The target was a bacterial 8-oxo-dGTP diphosphatase.

Target sequence: MVAAVAERDGRFLLCRRPAHKRHGGLWEFPGGKLEPGESPQDAARRELAEELGVEVLACGEALYAIEDPGSPFVIEFHRVAFAGEPVCLEHAALAWVDVLEMLRLELAPGDRRFAEVLRGEGL

Starting nanobody, numbered sequentially along the chain: QVQLVESGGGLVQAGGSLRLSCAASGRTDGIDIMGWFRQAPGKEREFVAVVSTTDGSTDYAHSVKGRFTISRDNAKNTVYLQMNSLKPEDTAVYYCAVFELVGTIVTKAYWGQGTQVTVSS

Structure prediction before any mutation:
């Protein structure tokens, strides 16, 4: 799985899951599962276009990876640069938050671990 | 403003190579990303490759990875695309583009006029 890390002036793009989905109401970095044969970079481009209507122009290597204890999936956090203004095409809300504000959100577990790394409390 | 001059397109046999060049001029000190995009007839423009002007990191579309190499001139403001092992599906108009960022958000984009690449079987 890929999670996209977009930053503007020390603030990060977070998105709130729709209430009717699994973990609904929790905040996350936007992204999703890789399709067969898809790179994390191509997955980030596809997912952000579908979810937010933005064009990803650059996607870096993984900043951080976490294994989901209840899942066979590894979540990789990749820095992205994109064009366009994000809109909620699939999410309930979005926000640009600094790391302290991020930690006050109801984050999905993996996203909370990464937020702690961003604050410098790493693993 | 930024002006972009592309060159190096043309007709080539499948399996062949081409090198595209793009020279940026004007107010170029704000450029953070330089790259190449392409548009085949009847398709949307797609990402090909980019390079960061600050740390030199690169990114490639999956379809070209291992065949294409993006690079910059040390004198700056010129970006190249070395295209090897060309396939008929690489046929497109190739656009140079440069981007200015604030953080990870593109705030300005400049596009070249495009150069035709045709790969015959």
């Amino acid at each position: 799985m890929v999670a996209a890390v977009a930053e503007r002036d020390g603030r990060f793009l977070l998105c709130r899951r729709p209430a009717h989905k699994r973990h609904g109401g929790l905040w996350e970095f936007p992204g999703g599962k890789l399709e067969p044969g898809e790179s994390p970079q191509d997955a980030a481009r596809r997912e952000l276009a579908e979810e937010l209507g933005v064009e990803v122009l650059a996607c870096g290597e993984a900043l951080y990876a976490i294994e989901d204890p209840g899942s066979p999936f590894v979540i990789e956090f990749h820095r992205v640069a994109f064009a366009g203004e994000p809109v909620c095409l699939e999410h309930a809300a979005l926000a640009w938050v600094d790391v302290l504000e991020m930690l006050r959100l109801e984050l999905a577990p993996g996203d909370r671990r990464f937020a702690e790394v961003l604050r410098g409390e790493g693993l | 403003q930024v002006q972009l001059v592309e060159s190096g397109g043309g007709l080539v046999q499948a399996g062949g190579s081409l090198r595209l060049s793009c020279a940026a001029s004007g107010r170029t000190d704000g450029i953070d990303i330089m790259g190449w995009f392409r548009q085949a007839p009847g398709k949307e423009r797609e990402f090909v490759a980019v390079v960061s002007t600050t740390d030199g990191s690169t990114d490639y579309a999956h379809s070209v990875k291992g065949r294409f190499t993006i690079s910059r001139d040390n004198a700056k403001n010129t970006v190249y695309l070395q295209m090897n092992s060309l396939k008929p599906e690489d046929t497109a108009v190739y656009y140079c583009a440069v981007f200015e960022l604030v953080g990870t958000i593109v705030t300005k984009a400049y596009w070249g006029q495009g150069t035709q690449v045709t790969v015959s079987s």

Nothing was measured at the bench: all the structures and effects on binding were computed.

## L101F

The first variant carried L101F, in the binder's CDR3, where Leu101 only grazed the target's Ala81. The likely effect was weaker binding. The model could not place the variant with confidence, so the reason was unclear, though a rigid aromatic ring may have fitted poorly there. Leucine stayed.

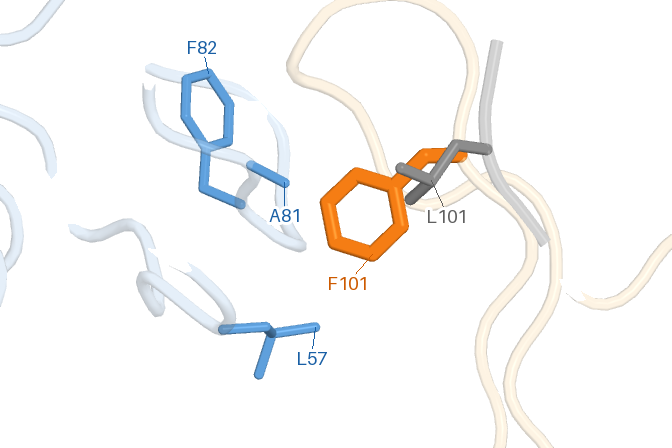
L101F on the earlier pose near Leu57, Ala81 and Phe82, with the old side chain gray, the new one orange and target residues blue. Here and below, any dashes link polar atoms that lie close in one sampled model; the text follows the consensus of the predictions, so the two can differ.

## S52V/T104S

Next came S52V/T104S. Ser52, in CDR2, had no steady contact. Thr104, in CDR3, paired backbone to backbone with the target's Glu7 and Phe82, hydrogen-bonded through its side chain to the backbones of Glu7 and Val80, and packed against Glu7, Arg79, Val80 and Ala81.

The pair seemed to help predicted binding greatly and became the best design so far. Ser104 kept all those hydrogen bonds and now packed against the target's Ala6 and Glu7, while Val52 just brushed Ala58. The binder's Val50 lost its packing on Ala58, and its Asp59 lost a hydrogen bond to Cys59. A slimmer side chain may have settled better against the target's strands, but this variant could not separate the two changes.

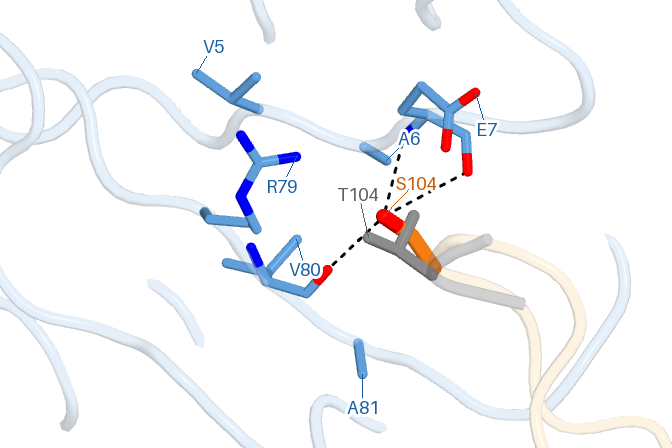
T104S beside the target's Ala6, Glu7, Arg79, Val80 and Ala81.

## D59A/V106I

In D59A/V106I, the old CDR2 residue, Asp59, had touched the target's Gln41 and formed a salt bridge with its Arg45. Val106, in CDR3, had packed against Leu57, Phe82 and Ala83 and paired with the Phe82 backbone.

Binding dropped sharply, according to the model, and no reliable pose emerged. Alanine could not form the salt bridge, and isoleucine added bulk beside a backbone pairing; either might have been responsible. Both were discarded.

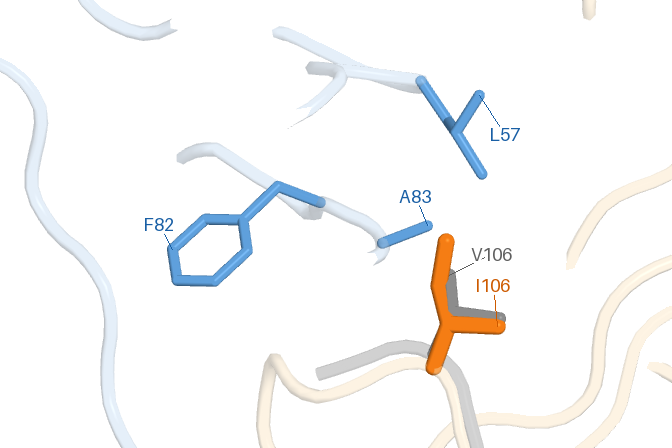
V106I on the earlier pose, with the target's Leu57, Phe82 and Ala83.

## I105V/T107S

I105V/T107S trimmed two CDR3 side chains. Ile105 had rested against the target's Arg8, Phe82 and Trp96, while Thr107 had no lasting contact.

This binder was predicted to engage the target more tightly than the best design so far, and replaced it. Val105 touched the same three residues and Ser107 still touched none, so the contacts did not explain the gain. Valine evidently sufficed for that largely aromatic patch.

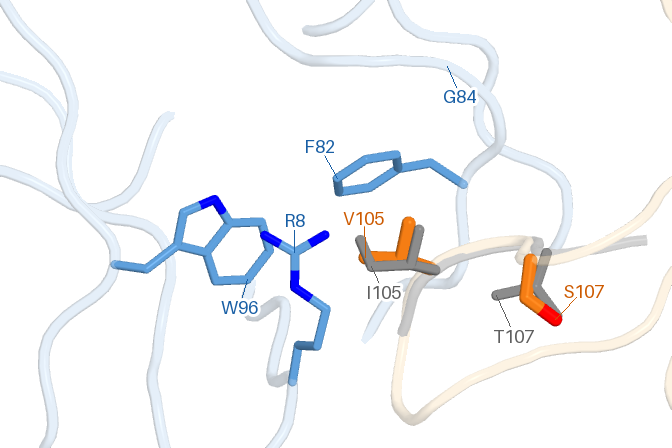
I105V/T107S near the target's Arg8, Phe82, Gly84 and Trp96.

## S104T

S104T restored threonine where the binder's Ser104 lay against the target's Ala6 and Glu7, hydrogen-bonded to Glu7, Val80 and Phe82.

With this change, binding was expected to weaken. The hydrogen bonds survived, but packing shifted to the target's Arg79, Val80 and Ala81, and the binder's Leu101 lost contact with Ala81. The extra methyl group probably nudged the loop out of its preferred position. Serine was kept, and this comparison suggested it had contributed to the earlier gain from S52V/T104S.

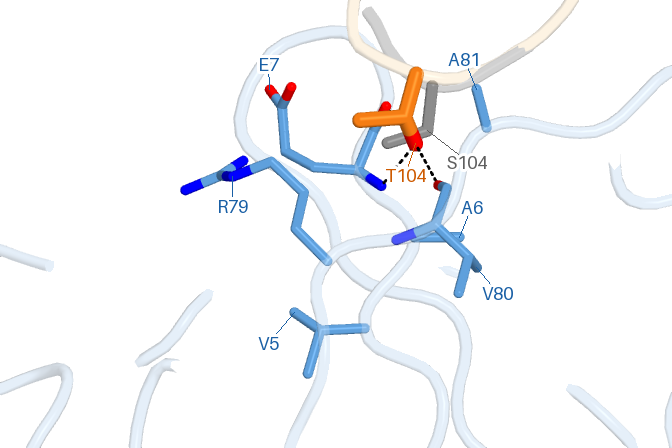
S104T among the target's Ala6, Glu7, Arg79, Val80 and Ala81.

## D59K/S104K

D59K/S104K put lysine in place of both Asp59, the salt-bridge partner of the target's Arg45, and Ser104, which bonded to Glu7, Val80 and Phe82.

The likely result was much weaker binding, and neither change was kept. The model found no convincing arrangement. Lys59 could have repelled the target's arginine, and Lys104 could have been too long for its site, but their effects were not separable.

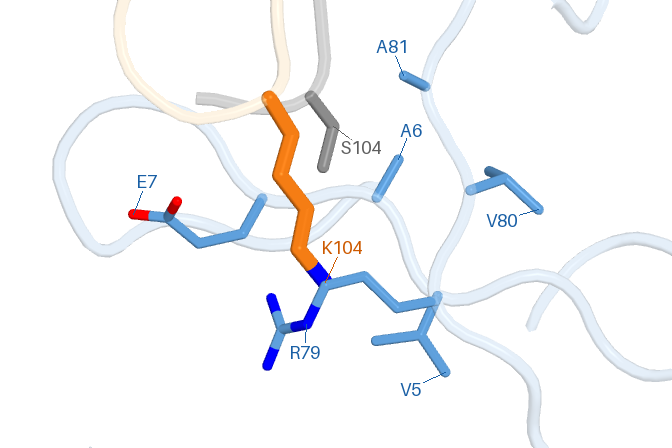
S104K on the earlier pose, near the target's Glu7, Arg79 and Val80.

## S104N

S104N swapped a hydroxyl for an amide at the binder's Ser104, whose side chain had bonded to the backbones of the target's Glu7 and Val80.

The change seemed to hurt badly in the prediction and was dropped. Asn104 kept the backbone pairing and the side-chain bond to Glu7, and packed against Ala6, Arg79, Val80 and Ala81. However, the hydrogen bond to Val80 disappeared, as did the contact between the binder's Leu101 and the target's Ala81. Polarity alone apparently was not enough: the group needed the right size and reach.

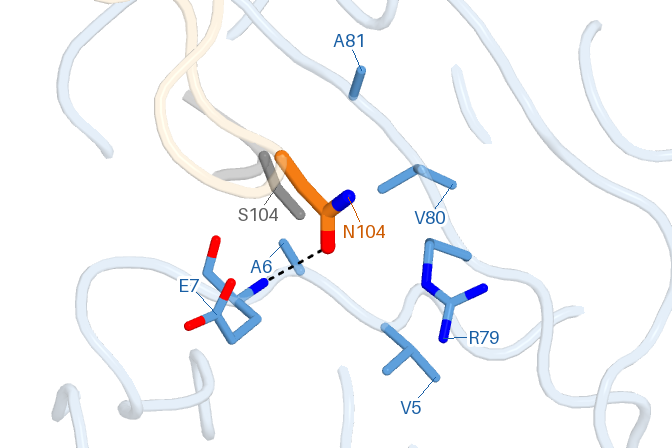
S104N with the target's Ala6, Glu7, Arg79, Val80 and Ala81.

## F99N/V102Q

F99N/V102Q made two CDR3 residues polar. Phe99 had leaned on the target's Leu57, and Val102 on its Arg8.

Modelled binding fell steeply, leaving no trustworthy pose, and the pair was set aside. Stripping hydrophobic cover from the target's Leu57 was a plausible cause, although Gln102 might have mattered as much.

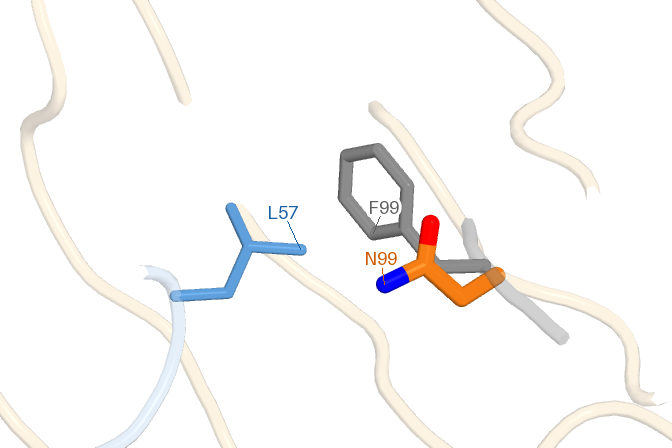
F99N on the earlier pose, beside the target's Leu57.

## V52F/D59T

V52F/D59T changed CDR2, where Val52 barely reached the target's Ala58 and Asp59 held the salt bridge to Arg45.

This binder was predicted to hold the target about as tightly as the best design so far, which stayed in place. Phe52 packed against the target's Ala58, Cys59, Gly60 and Arg79. Thr59 hydrogen-bonded to the Cys59 backbone and touched Gly60 and Glu61.

Other contacts moved too. The binder's Ile33 shifted from Leu57 to Ala58, its Val106 gained Leu57, and its own Arg45 formed a salt bridge with the target's Glu55. Meanwhile, its Lys65 lost a salt bridge to Asp42 and its Val105 left Arg8. Gains and losses apparently cancelled, suggesting that the Asp59 salt bridge was replaceable when other contacts compensated.

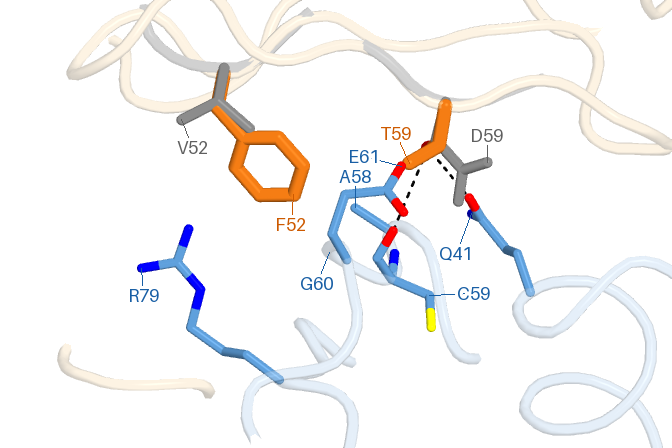
V52F/D59T, with the old binder laid onto the new pose, near the target's Ala58, Cys59, Gly60, Glu61 and Arg79.

## V106I

V106I now came alone. The binder's Val106 had paired with the backbone of the target's Phe82 and packed against Phe82 and Ala83.

With isoleucine introduced, binding was expected to weaken greatly, and the model could not settle on a pose. One extra carbon perhaps crowded the backbone pairing. This change could therefore have accounted for the D59A/V106I result without any help from Ala59. Valine remained.

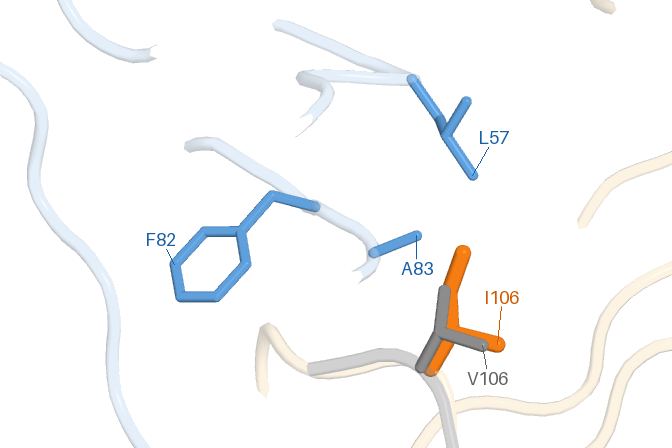
V106I next to the target's Leu57, Phe82 and Ala83.

## S104G

S104G removed the side chain with which the binder's Ser104 had touched the target's Ala6 and Glu7 and bonded to Glu7 and Val80.

The likely effect was a large loss of binding, with no dependable pose. Glycine offered no hydroxyl and probably made the loop more flexible, so smallness alone did not seem to satisfy this site. Serine stayed.

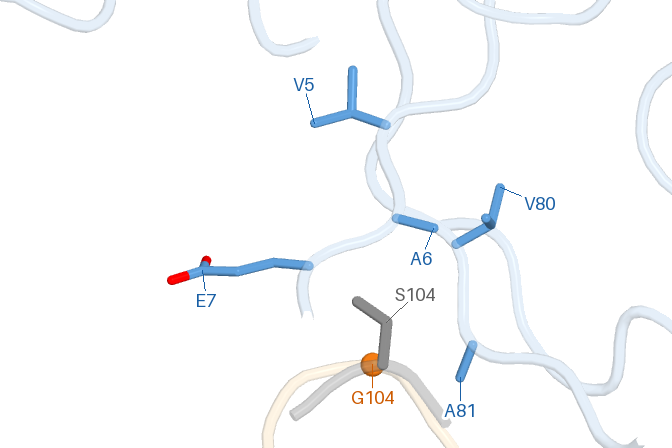
S104G near the target's Val5, Ala6, Glu7, Val80 and Ala81.

## S104R

S104R placed a long, positively charged side chain where the binder's Ser104 had nestled against the target's Ala6 and Glu7.

The change seemed to do severe harm to predicted binding and was rejected. The complex could not be modelled confidently. Although the target's Glu7 was acidic, serine had bonded to its backbone, and arginine was probably far too large to do the same.

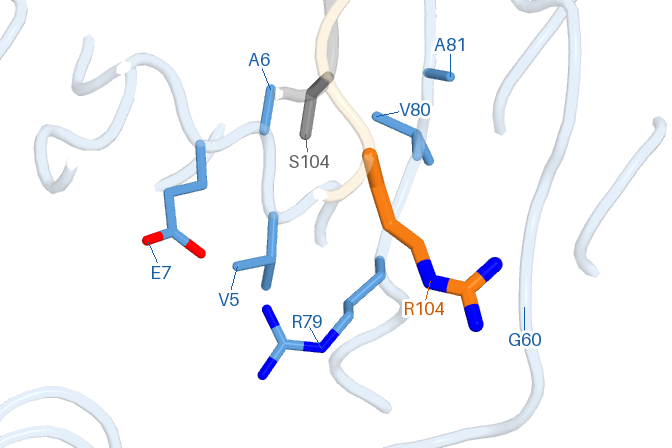
S104R with the target's Ala6, Glu7, Gly60, Arg79 and Val80.

## V50A

V50A shortened a CDR2 residue, Val50, that made only glancing contact with the target's Leu57.

Binding rose, according to the model, and this became the best design so far. Ala50 also just grazed Leu57, so the contacts offered no clear explanation. The smaller side chain may have left its neighbours more room to settle around that leucine.

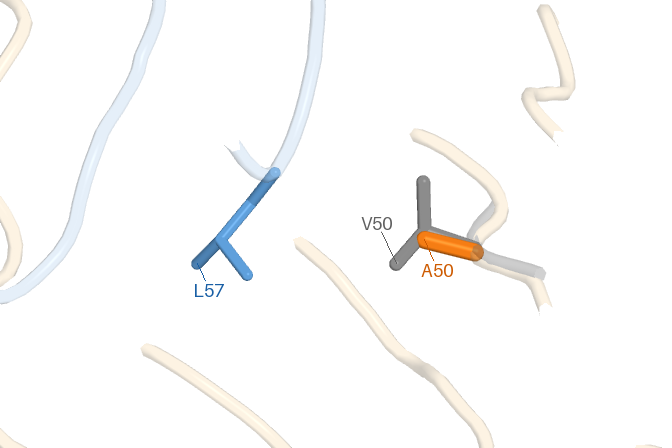
V50A beside the target's Leu57.

## G103V/S104Y

G103V/S104Y enlarged two adjacent CDR3 residues. Gly103 had lightly touched the target's Glu7, and Ser104 had bonded to Glu7, Val80 and Phe82.

This binder was predicted to engage the target far less tightly than the best design so far and was not kept. Its placement was uncertain. Tyrosine may have overfilled the serine site, or valine may have blocked a turn that needed glycine's flexibility.

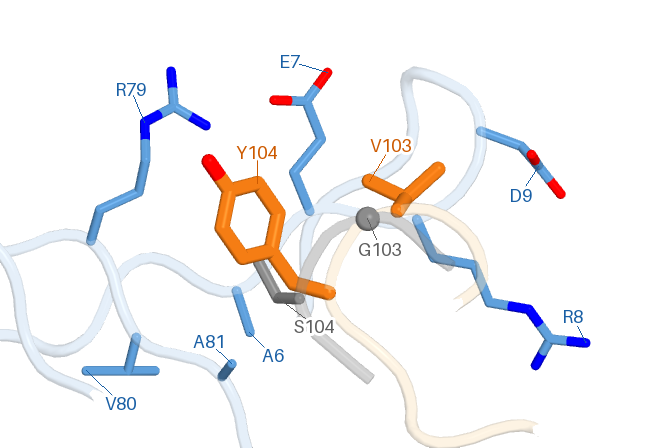
G103V/S104Y near the target's Ala6, Glu7, Arg8, Arg79 and Val80.

## I33Y/G103Y

I33Y/G103Y brought in two tyrosines. Ile33, in CDR1, had packed against the target's Leu57, while Gly103 had skimmed Glu7.

With both introduced, binding was expected to weaken markedly, and no credible pose was found. Either ring could have caused crowding. Both variants that replaced Gly103 fared badly, but each carried another change, so a need for glycine remained unproven. Ile33 and Gly103 stayed.

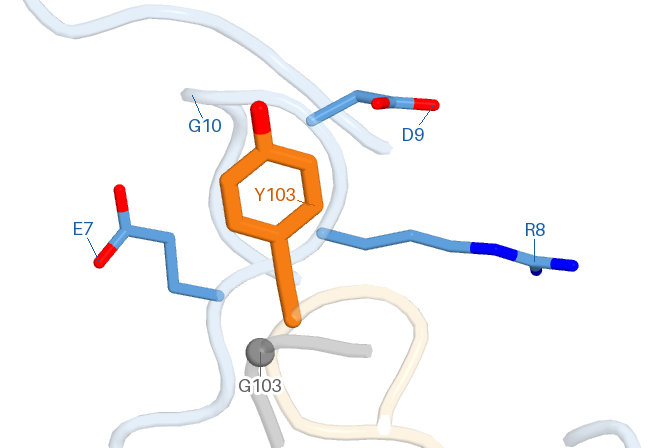
G103Y near the target's Glu7, Arg8, Asp9 and Gly10.

## V52G/S104V

V52G/S104V replaced the binder's Val52, which brushed the target's Ala58, and Ser104, whose hydroxyl bonded to Glu7 and Val80.

The likely effect was much poorer binding, again without a reliable pose, and the pair was discarded. Val104 combined threonine's branching with the absence of a hydroxyl, both plausibly unfavorable here, though Gly52 could also have contributed.

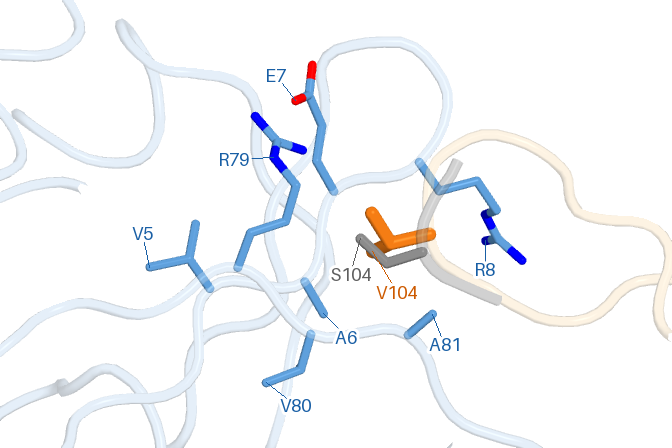
S104V among the target's Ala6, Glu7, Arg79, Val80 and Ala81.

## What the target wanted

The best design overall carried V50A/S52V/T104S/I105V/T107S. It was predicted to bind far better than the starting nanobody, with moderate confidence in the modelled interface.

Final sequence: QVQLVESGGGLVQAGGSLRLSCAASGRTDGIDIMGWFRQAPGKEREFVAAVVTTDGSTDYAHSVKGRFTISRDNAKNTVYLQMNSLKPEDTAVYYCAVFELVGSVVSKAYWGQGTQVTVSS

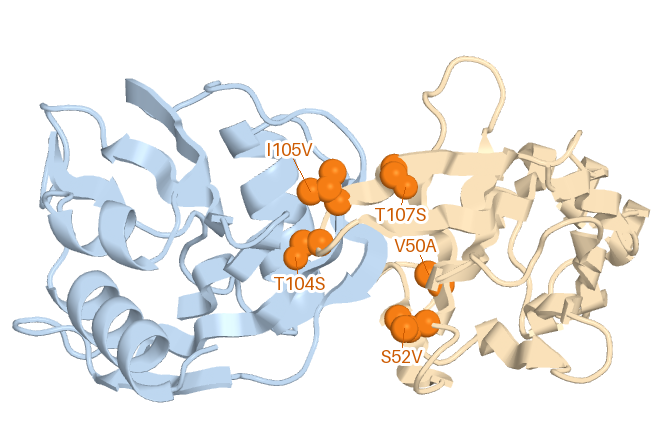
The whole final complex, with the target pale blue, the binder pale orange and side chains that differ from the start as orange spheres.

Above all, the predictions favored a closely fitted CDR3 that paired its backbone with the target's Glu7 and Phe82. Binder position 104 wanted serine, small yet able to hydrogen-bond to the backbones of Glu7 and Val80. Valine suited position 105, against the target's Arg8, Phe82 and Trp96, and position 106, against Phe82 and Ala83. Leucine was preferred to phenylalanine at 101, beside Ala81.

Around the target's Leu57, the favored design kept hydrophobic side chains at Ile33, Phe37, Phe47 and Phe99, with a small alanine at 50. Its polar contacts ran from Asp59 to the target's Arg45, from His62 to Asp42, and from Lys65 to Ser39 and Asp42. Most of these residues were never changed individually, and phenylalanine at 52 with threonine at 59 did about as well as valine with aspartate.

The predictions argued most clearly against added bulk at binder positions 101, 104 and 106, and against losing the hydroxyl at 104. They also gave reason for caution about enlarging Gly103 or making Phe99 polar, although those changes were only seen in pairs.